# Nanobody replacements at the interface with a YARHG domain-containing protein

The target is a YARHG domain-containing protein from Hyphomicrobiales.

Target sequence: MTVFRILSASIAAAVTATSLLAAPAALAQDYWSQSCGDLWYRRNAIYAANGYCFKTERALRVFGNNGCRFYVEADVPMSRAERAEIDIIRSVEARKGC

Starting nanobody, numbered sequentially along the chain: QVQLVESGGGLVQPGGSLRLSCAASGFTISDHLVSWVRQAPGEGFEWVSSIFRDGVVNDGDSAKGRFTTSRDDAKNTLYLQMSNLQPEDTGVYYCATGDSDTDDYKFTSWGQGTQVTVSS

Every structure and binding outcome described here is computed rather than measured.

## CDR1 and CDR2 near target Glu57

With L33K in CDR1, predicted affinity falls sharply. Binder Leu33 rests against target Thr56, Glu57 and Leu60, whereas the lysine variant cannot be placed reliably. Despite the nearby glutamate, a long, charged side chain probably fits poorly here.

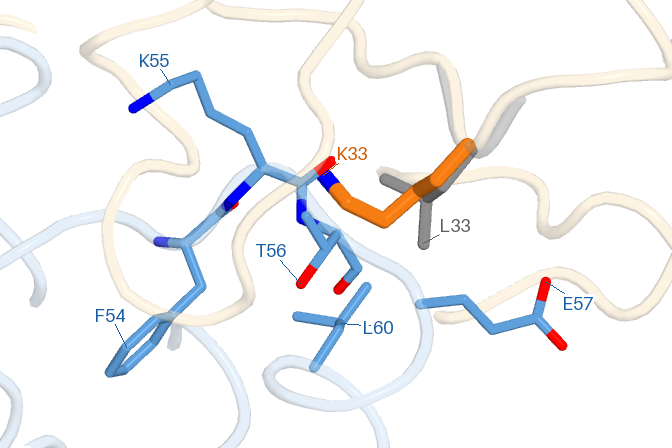
L33K laid onto the earlier pose beside target Lys55, Thr56, Glu57 and Leu60, with the old side chain gray, the new one orange and target residues blue. Throughout, dashed lines are the polar contacts of just the one model drawn; the discussion ignores those that don't recur across predictions.

The CDR2 replacement R53Q lowers predicted affinity. Binder Arg53 engages target Glu57 through packing, a backbone hydrogen bond and a salt bridge, and the glutamine variant has no dependable pose. Glutamine may give up the charge pairing without supplying anything in return.

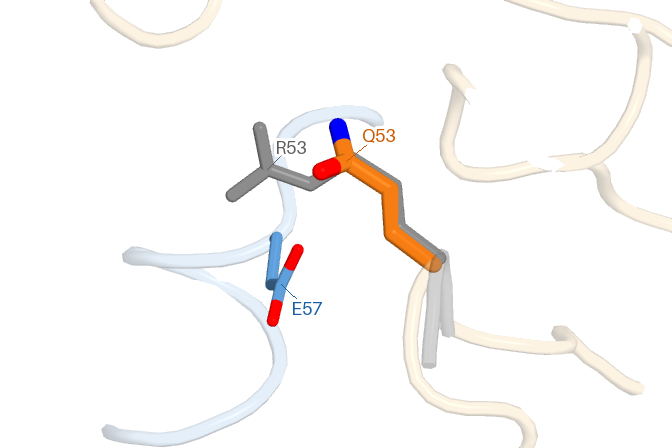
R53Q beside target Glu57.

## The CDR3 base and the surrounding loops

A96G, at the base of CDR3, leaves predicted affinity about level. Binder Ala96 touches target Tyr71, while glycine makes no lasting contact, and the salt bridge from binder Asp54 to target Arg61 also disappears. Neither contact seems decisive here, and the parent sequence keeps alanine.

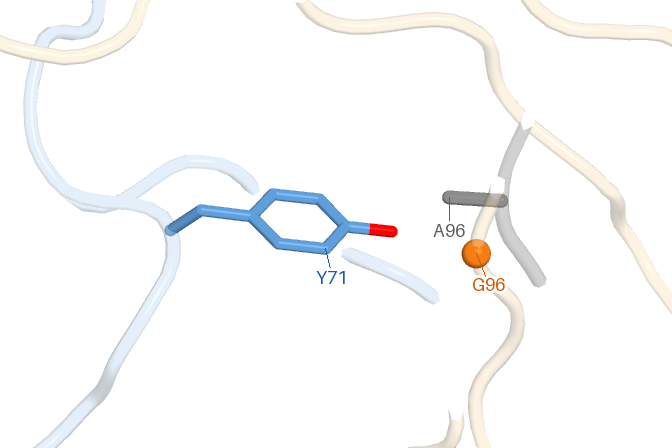
A96G beside target Tyr71.

When L33F is combined with N58Y in CDR2 and D103G in CDR3, predicted affinity falls. Binder Leu33 is well packed, whereas Asn58 and Asp103 only graze target Leu60 and Arg90, respectively. The variant's placement is uncertain. Crowding by the ring at position 33 is plausible, but the three effects cannot be separated.

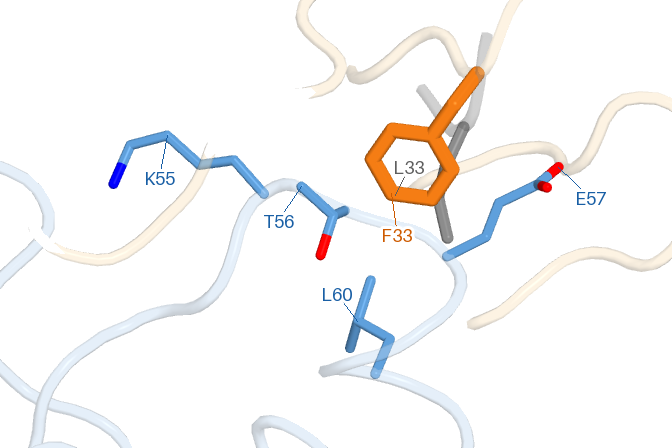
L33F beside target Lys55, Thr56, Glu57 and Leu60.

With L33S, R53S and the CDR3 replacement Y105Q, predicted affinity rises. Binder Ser33 trades leucine's packing against target Thr56 and Leu60 for hydrogen bonds to the backbone of Lys55 and Glu57. Binder Ser53 loses the salt bridge to target Glu57 but keeps the backbone hydrogen bond and adds one from its hydroxyl. Binder Gln105 brushes target Lys55, where tyrosine had no stable contact.

Short hydroxyl side chains appear to suit this stretch of the target, although no replacement is tested alone. All three enter the parent sequence.

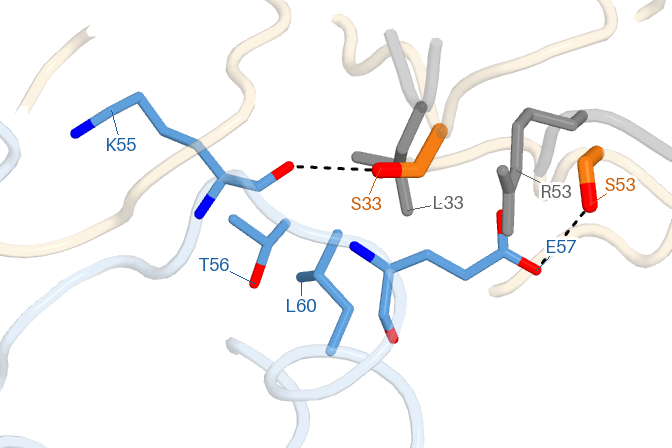
L33S and R53S beside target Lys55, Thr56, Glu57 and Leu60.

## The target segment from Tyr52 to Arg61

F52Y in CDR2, together with D101R and K106E in CDR3, produces a large fall in predicted affinity. Binder Phe52 lies against target Glu57, Leu60 and Arg61, while binder Lys106 has no consistent partner. Binder Asp101 nestles against target Tyr52, Phe54 and Thr56, hydrogen bonding to the Lys55 and Thr56 backbone and the Thr56 hydroxyl. No reliable complex emerges for the variant, perhaps partly because arginine cannot accept hydrogen bonds as aspartate does.

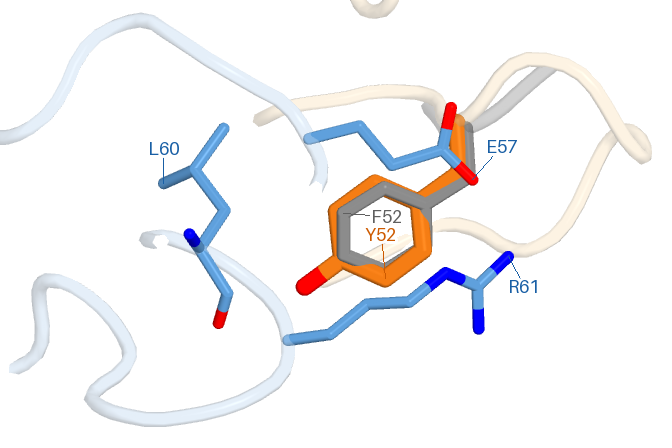
F52Y beside target Glu57, Leu60 and Arg61.

Pairing D101N with the reversion Q105Y lowers predicted affinity. Binder Asn101 loses aspartate's hydrogen bond network and only skims target Trp40. Binder Tyr105 packs against target Tyr52, Glu73 and Arg90, far more than glutamine's light touch on Lys55. The added packing apparently does not compensate for the lost polar contacts.

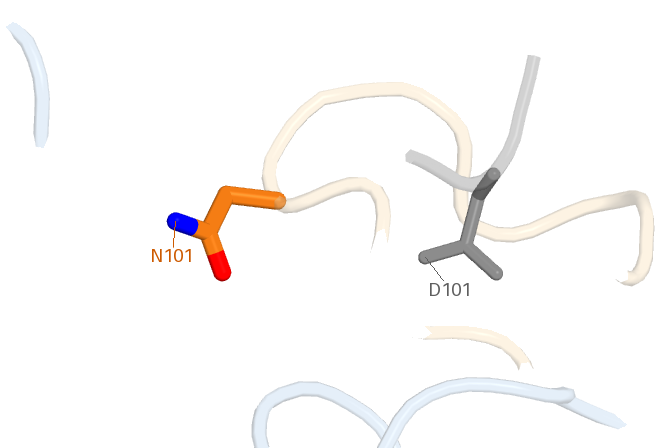
D101N, with the old binder laid onto the new pose.

For S33M with F52W, predicted affinity drops steeply. Methionine removes the hydroxyl that bonds to the target backbone, and tryptophan enlarges the ring facing target Glu57, Leu60 and Arg61. Either could disturb a close fit, but there is no trustworthy pose to show how.

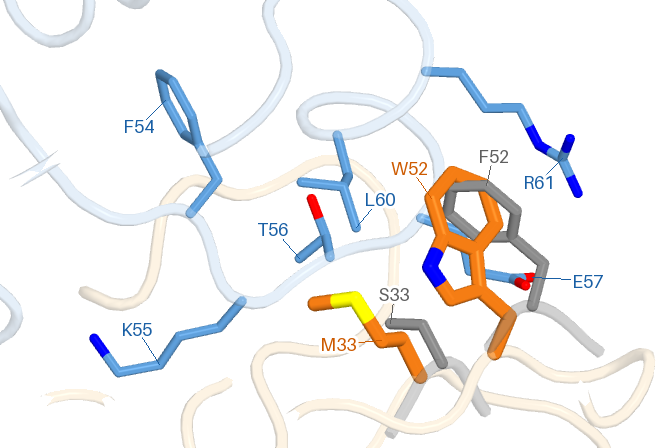
S33M and F52W beside target Phe54, Lys55, Thr56, Glu57, Leu60 and Arg61.

The variant carrying H32F and S35W in CDR1 and S50Y in CDR2 shows a large fall in predicted affinity. Binder His32 lightly touches target Glu57, and both serines just reach target Leu60. With the larger aromatic side chains, the binding mode is unresolved, suggesting that light contact need not mean spare room.

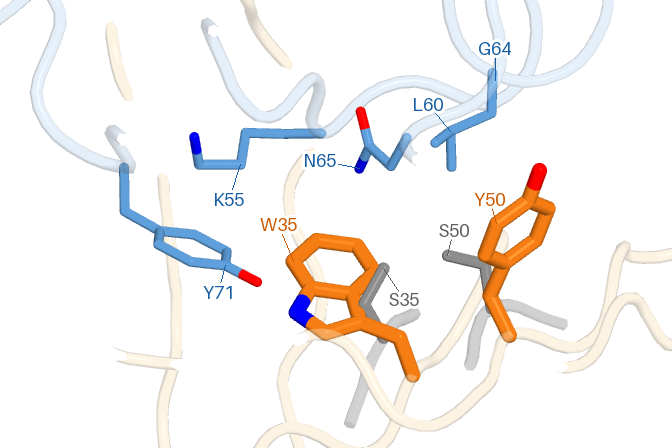
S35W and S50Y beside target Lys55, Leu60, Gly64, Asn65 and Tyr71.

## CDR3 and CDR2 along target Lys55 to Arg61

With G98P in CDR3, predicted affinity rises sharply. Binder Gly98 scarcely reaches target Lys55 and Thr56, whereas proline packs against both. The pose also shifts: in the binder framework, Phe45 gains target Val72, and Trp47 gains target Cys53 and Cys68 while losing Asn66. Proline adds nonpolar surface and restricts the backbone, so both packing and a stiffer loop may contribute. Pro98 joins the parent sequence.

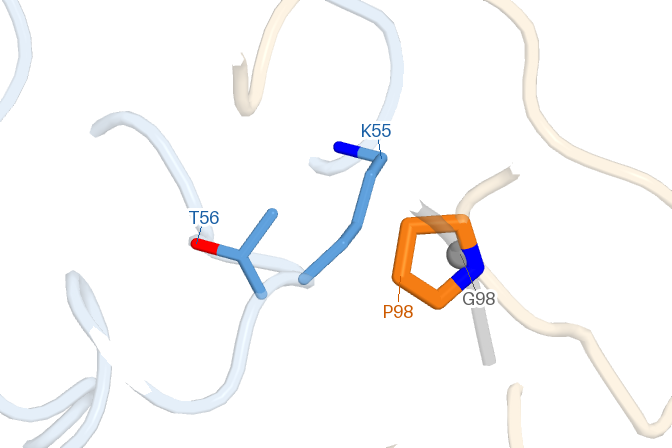
G98P beside target Lys55 and Thr56.

F52L, combined with F107K in CDR3, raises predicted affinity. Binder Leu52 meets target Glu57, Leu60 and Arg61 just as phenylalanine does, and position 107 has no persistent contact before or after. Binder Gln105 loses its packing against target Tyr52. These contacts do not explain the gain, though leucine may fit the helix more easily. Both replacements are carried forward.

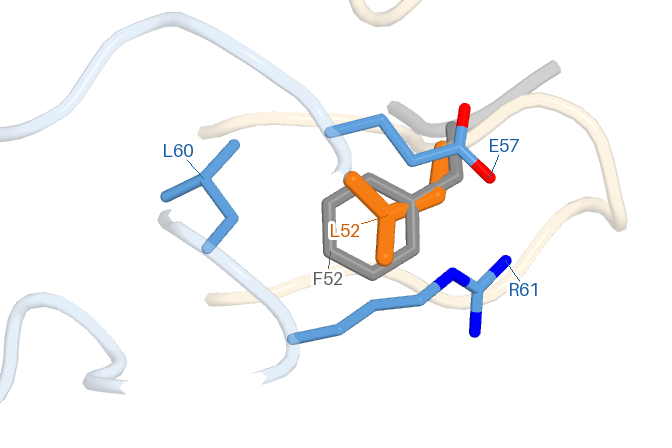
F52L beside target Glu57, Leu60 and Arg61.

When S33Y accompanies D104M in CDR3, predicted affinity falls steeply. In the current parent sequence, binder Asp104 occupies the site earlier held by Asp101. It packs against target Tyr52, Phe54, Lys55 and Thr56, and hydrogen bonds to Tyr52, Thr56 and the backbone of Lys55 and Thr56. Methionine cannot reproduce that network, and tyrosine is probably too large to substitute for binder Ser33. The variant yields no convincing pose, and either replacement could be responsible.

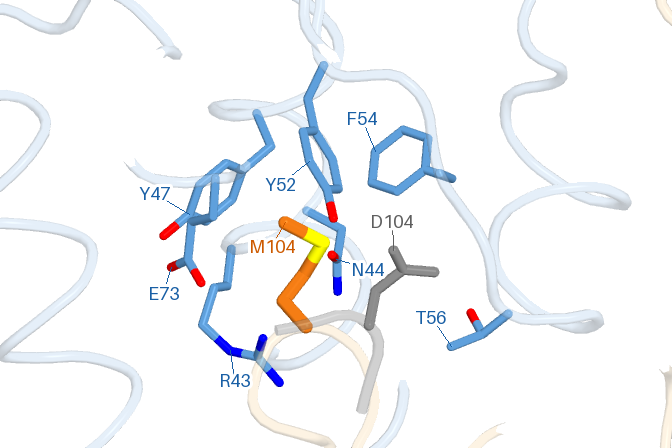
D104M among target Arg43, Asn44, Tyr47, Tyr52, Phe54, Thr56 and Glu73.

L52Y with the CDR3 replacement S100T greatly lowers predicted affinity. Binder Tyr52 retains leucine's partners, target Glu57, Leu60 and Arg61, and binder position 100 still only brushes target Thr56. Binder Asp104 even gains contact with target Ala59, so the contacts leave the fall unexplained.

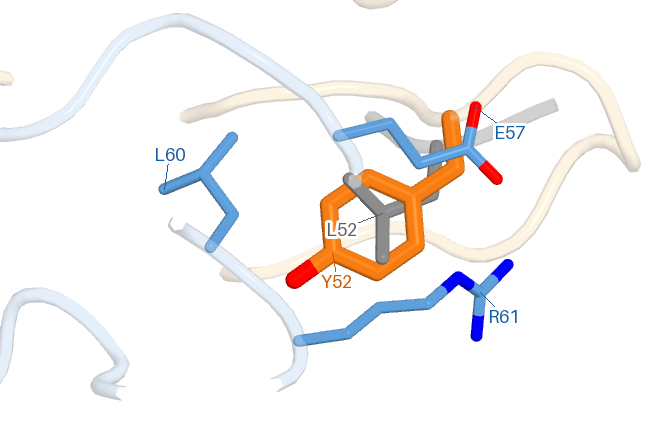
L52Y beside target Glu57, Leu60 and Arg61.

With S100N alone, predicted affinity is essentially unchanged. Serine and asparagine both make marginal contact with target Thr56, consistent with a peripheral position that accepts either small polar residue. The parent sequence retains Ser100.

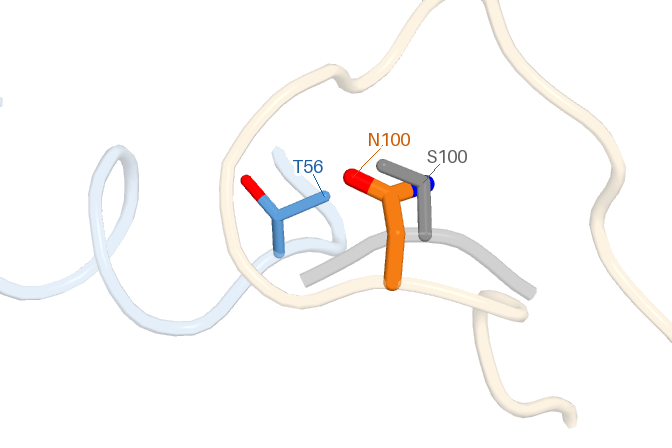
S100N beside target Thr56.

## Polar contacts across the three loops

Combining S33I, S53T and the CDR2 replacement D54S brings a large fall in predicted affinity. Binder Ile33 packs against target Lys55 and Thr56 without serine's hydrogen bonds, and binder Thr53 only grazes target Glu57 instead of bonding to it. Binder Ser54 removes a like charge near target Glu57 but forfeits the salt bridge to Arg61.

Elsewhere, binder Leu52 loses target Arg61, binder Asp104 loses its backbone hydrogen bond to target Tyr52, and binder Gln105 loses its bond to target Asn44 while gaining one to Glu73. The branched side chains may hinder close approach, with effects spreading to CDR3.

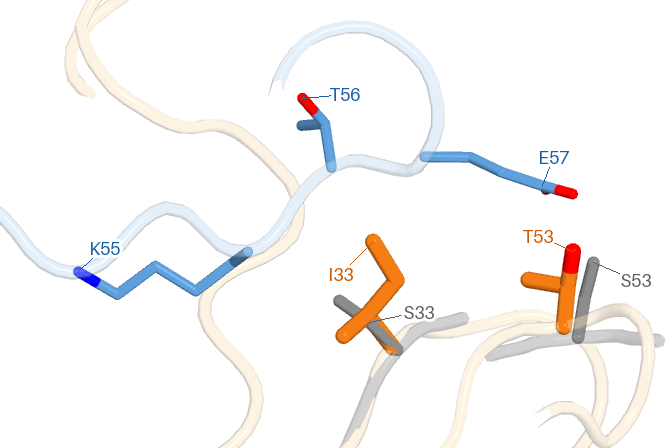
S33I and S53T beside target Lys55, Thr56 and Glu57, with the old binder laid onto the new pose.

With N58F, D101L and D104Y, predicted affinity falls sharply. Binder Phe58 turns a light touch on target Leu60 into packing against Leu60 and Gly64, while binder Leu101 loses a marginal contact with target Thr56. Binder Tyr104 abandons the aspartate network and hardly reaches target Arg43 and Arg90. The salt bridges from binder Asp103 to these arginines vanish, as does the backbone hydrogen bond from binder Thr102 to target Trp40. Loss of Asp104 is the likeliest cause, though it is not isolated.

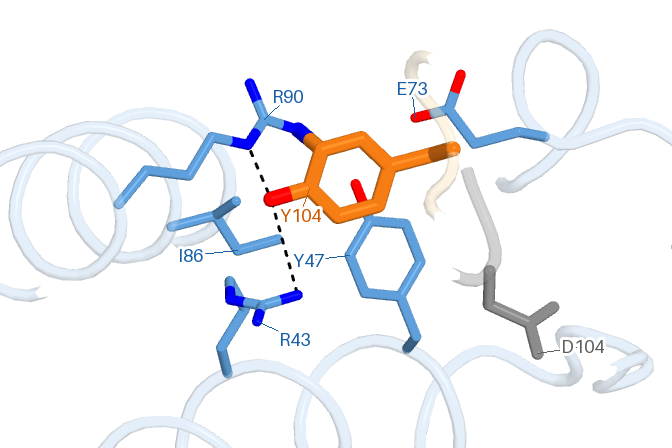
D104Y near target Arg43, Tyr47, Glu73, Ile86 and Arg90, with the old binder laid onto the new pose.

## The whole interface

The best design carries L33S, F52L, R53S, G98P, Y105Q and F107K. Its predicted affinity is far above that of the starting nanobody, and its interface is modelled with confidence.

Final sequence: QVQLVESGGGLVQPGGSLRLSCAASGFTISDHSVSWVRQAPGEGFEWVSSILSDGVVNDGDSAKGRFTTSRDDAKNTLYLQMSNLQPEDTGVYYCATPDSDTDDQKKTSWGQGTQVTVSS

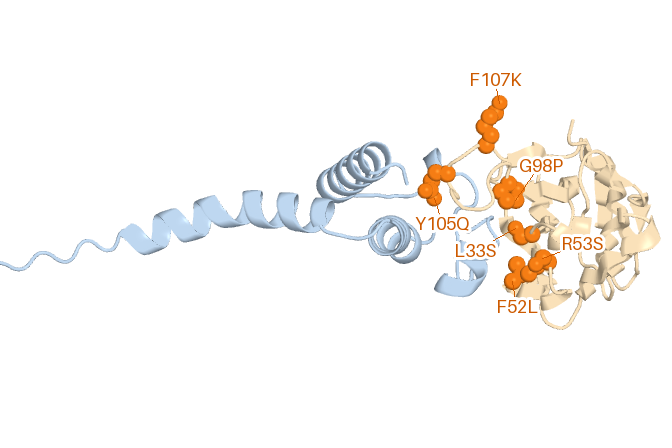
The final complex, with the target pale blue, the binder pale orange and side chains that differ from the start as orange spheres.

The predictions favor compact polar side chains that hydrogen bond to the target's Tyr52 to Glu57 segment: serine at binder positions 33 and 53, and aspartate at 104. Proline at 98, against target Lys55 and Thr56, gives the only gain traced to a single replacement. A moderately sized hydrophobic residue such as leucine at 52 suits the target helix bearing Glu57, Leu60 and Arg61.

Around this core, binder Asp103 pairs with target Arg43 and Arg90, and binder Gln105 bonds to target Arg43 and Asn44. The binder's hydrophobic framework residues Val37, Phe45, Trp47 and Trp110, which are never varied, cover the region around target Tyr71 and Val72.

The predictions disfavor large or branched residues in place of Ser33, tyrosine or tryptophan at 52, added aromatic bulk at 32, 35 and 50, and removal of the CDR3 aspartate that grips the target backbone. Most of these cautions come from combined replacements, so they apply more firmly to the combinations than to any one position.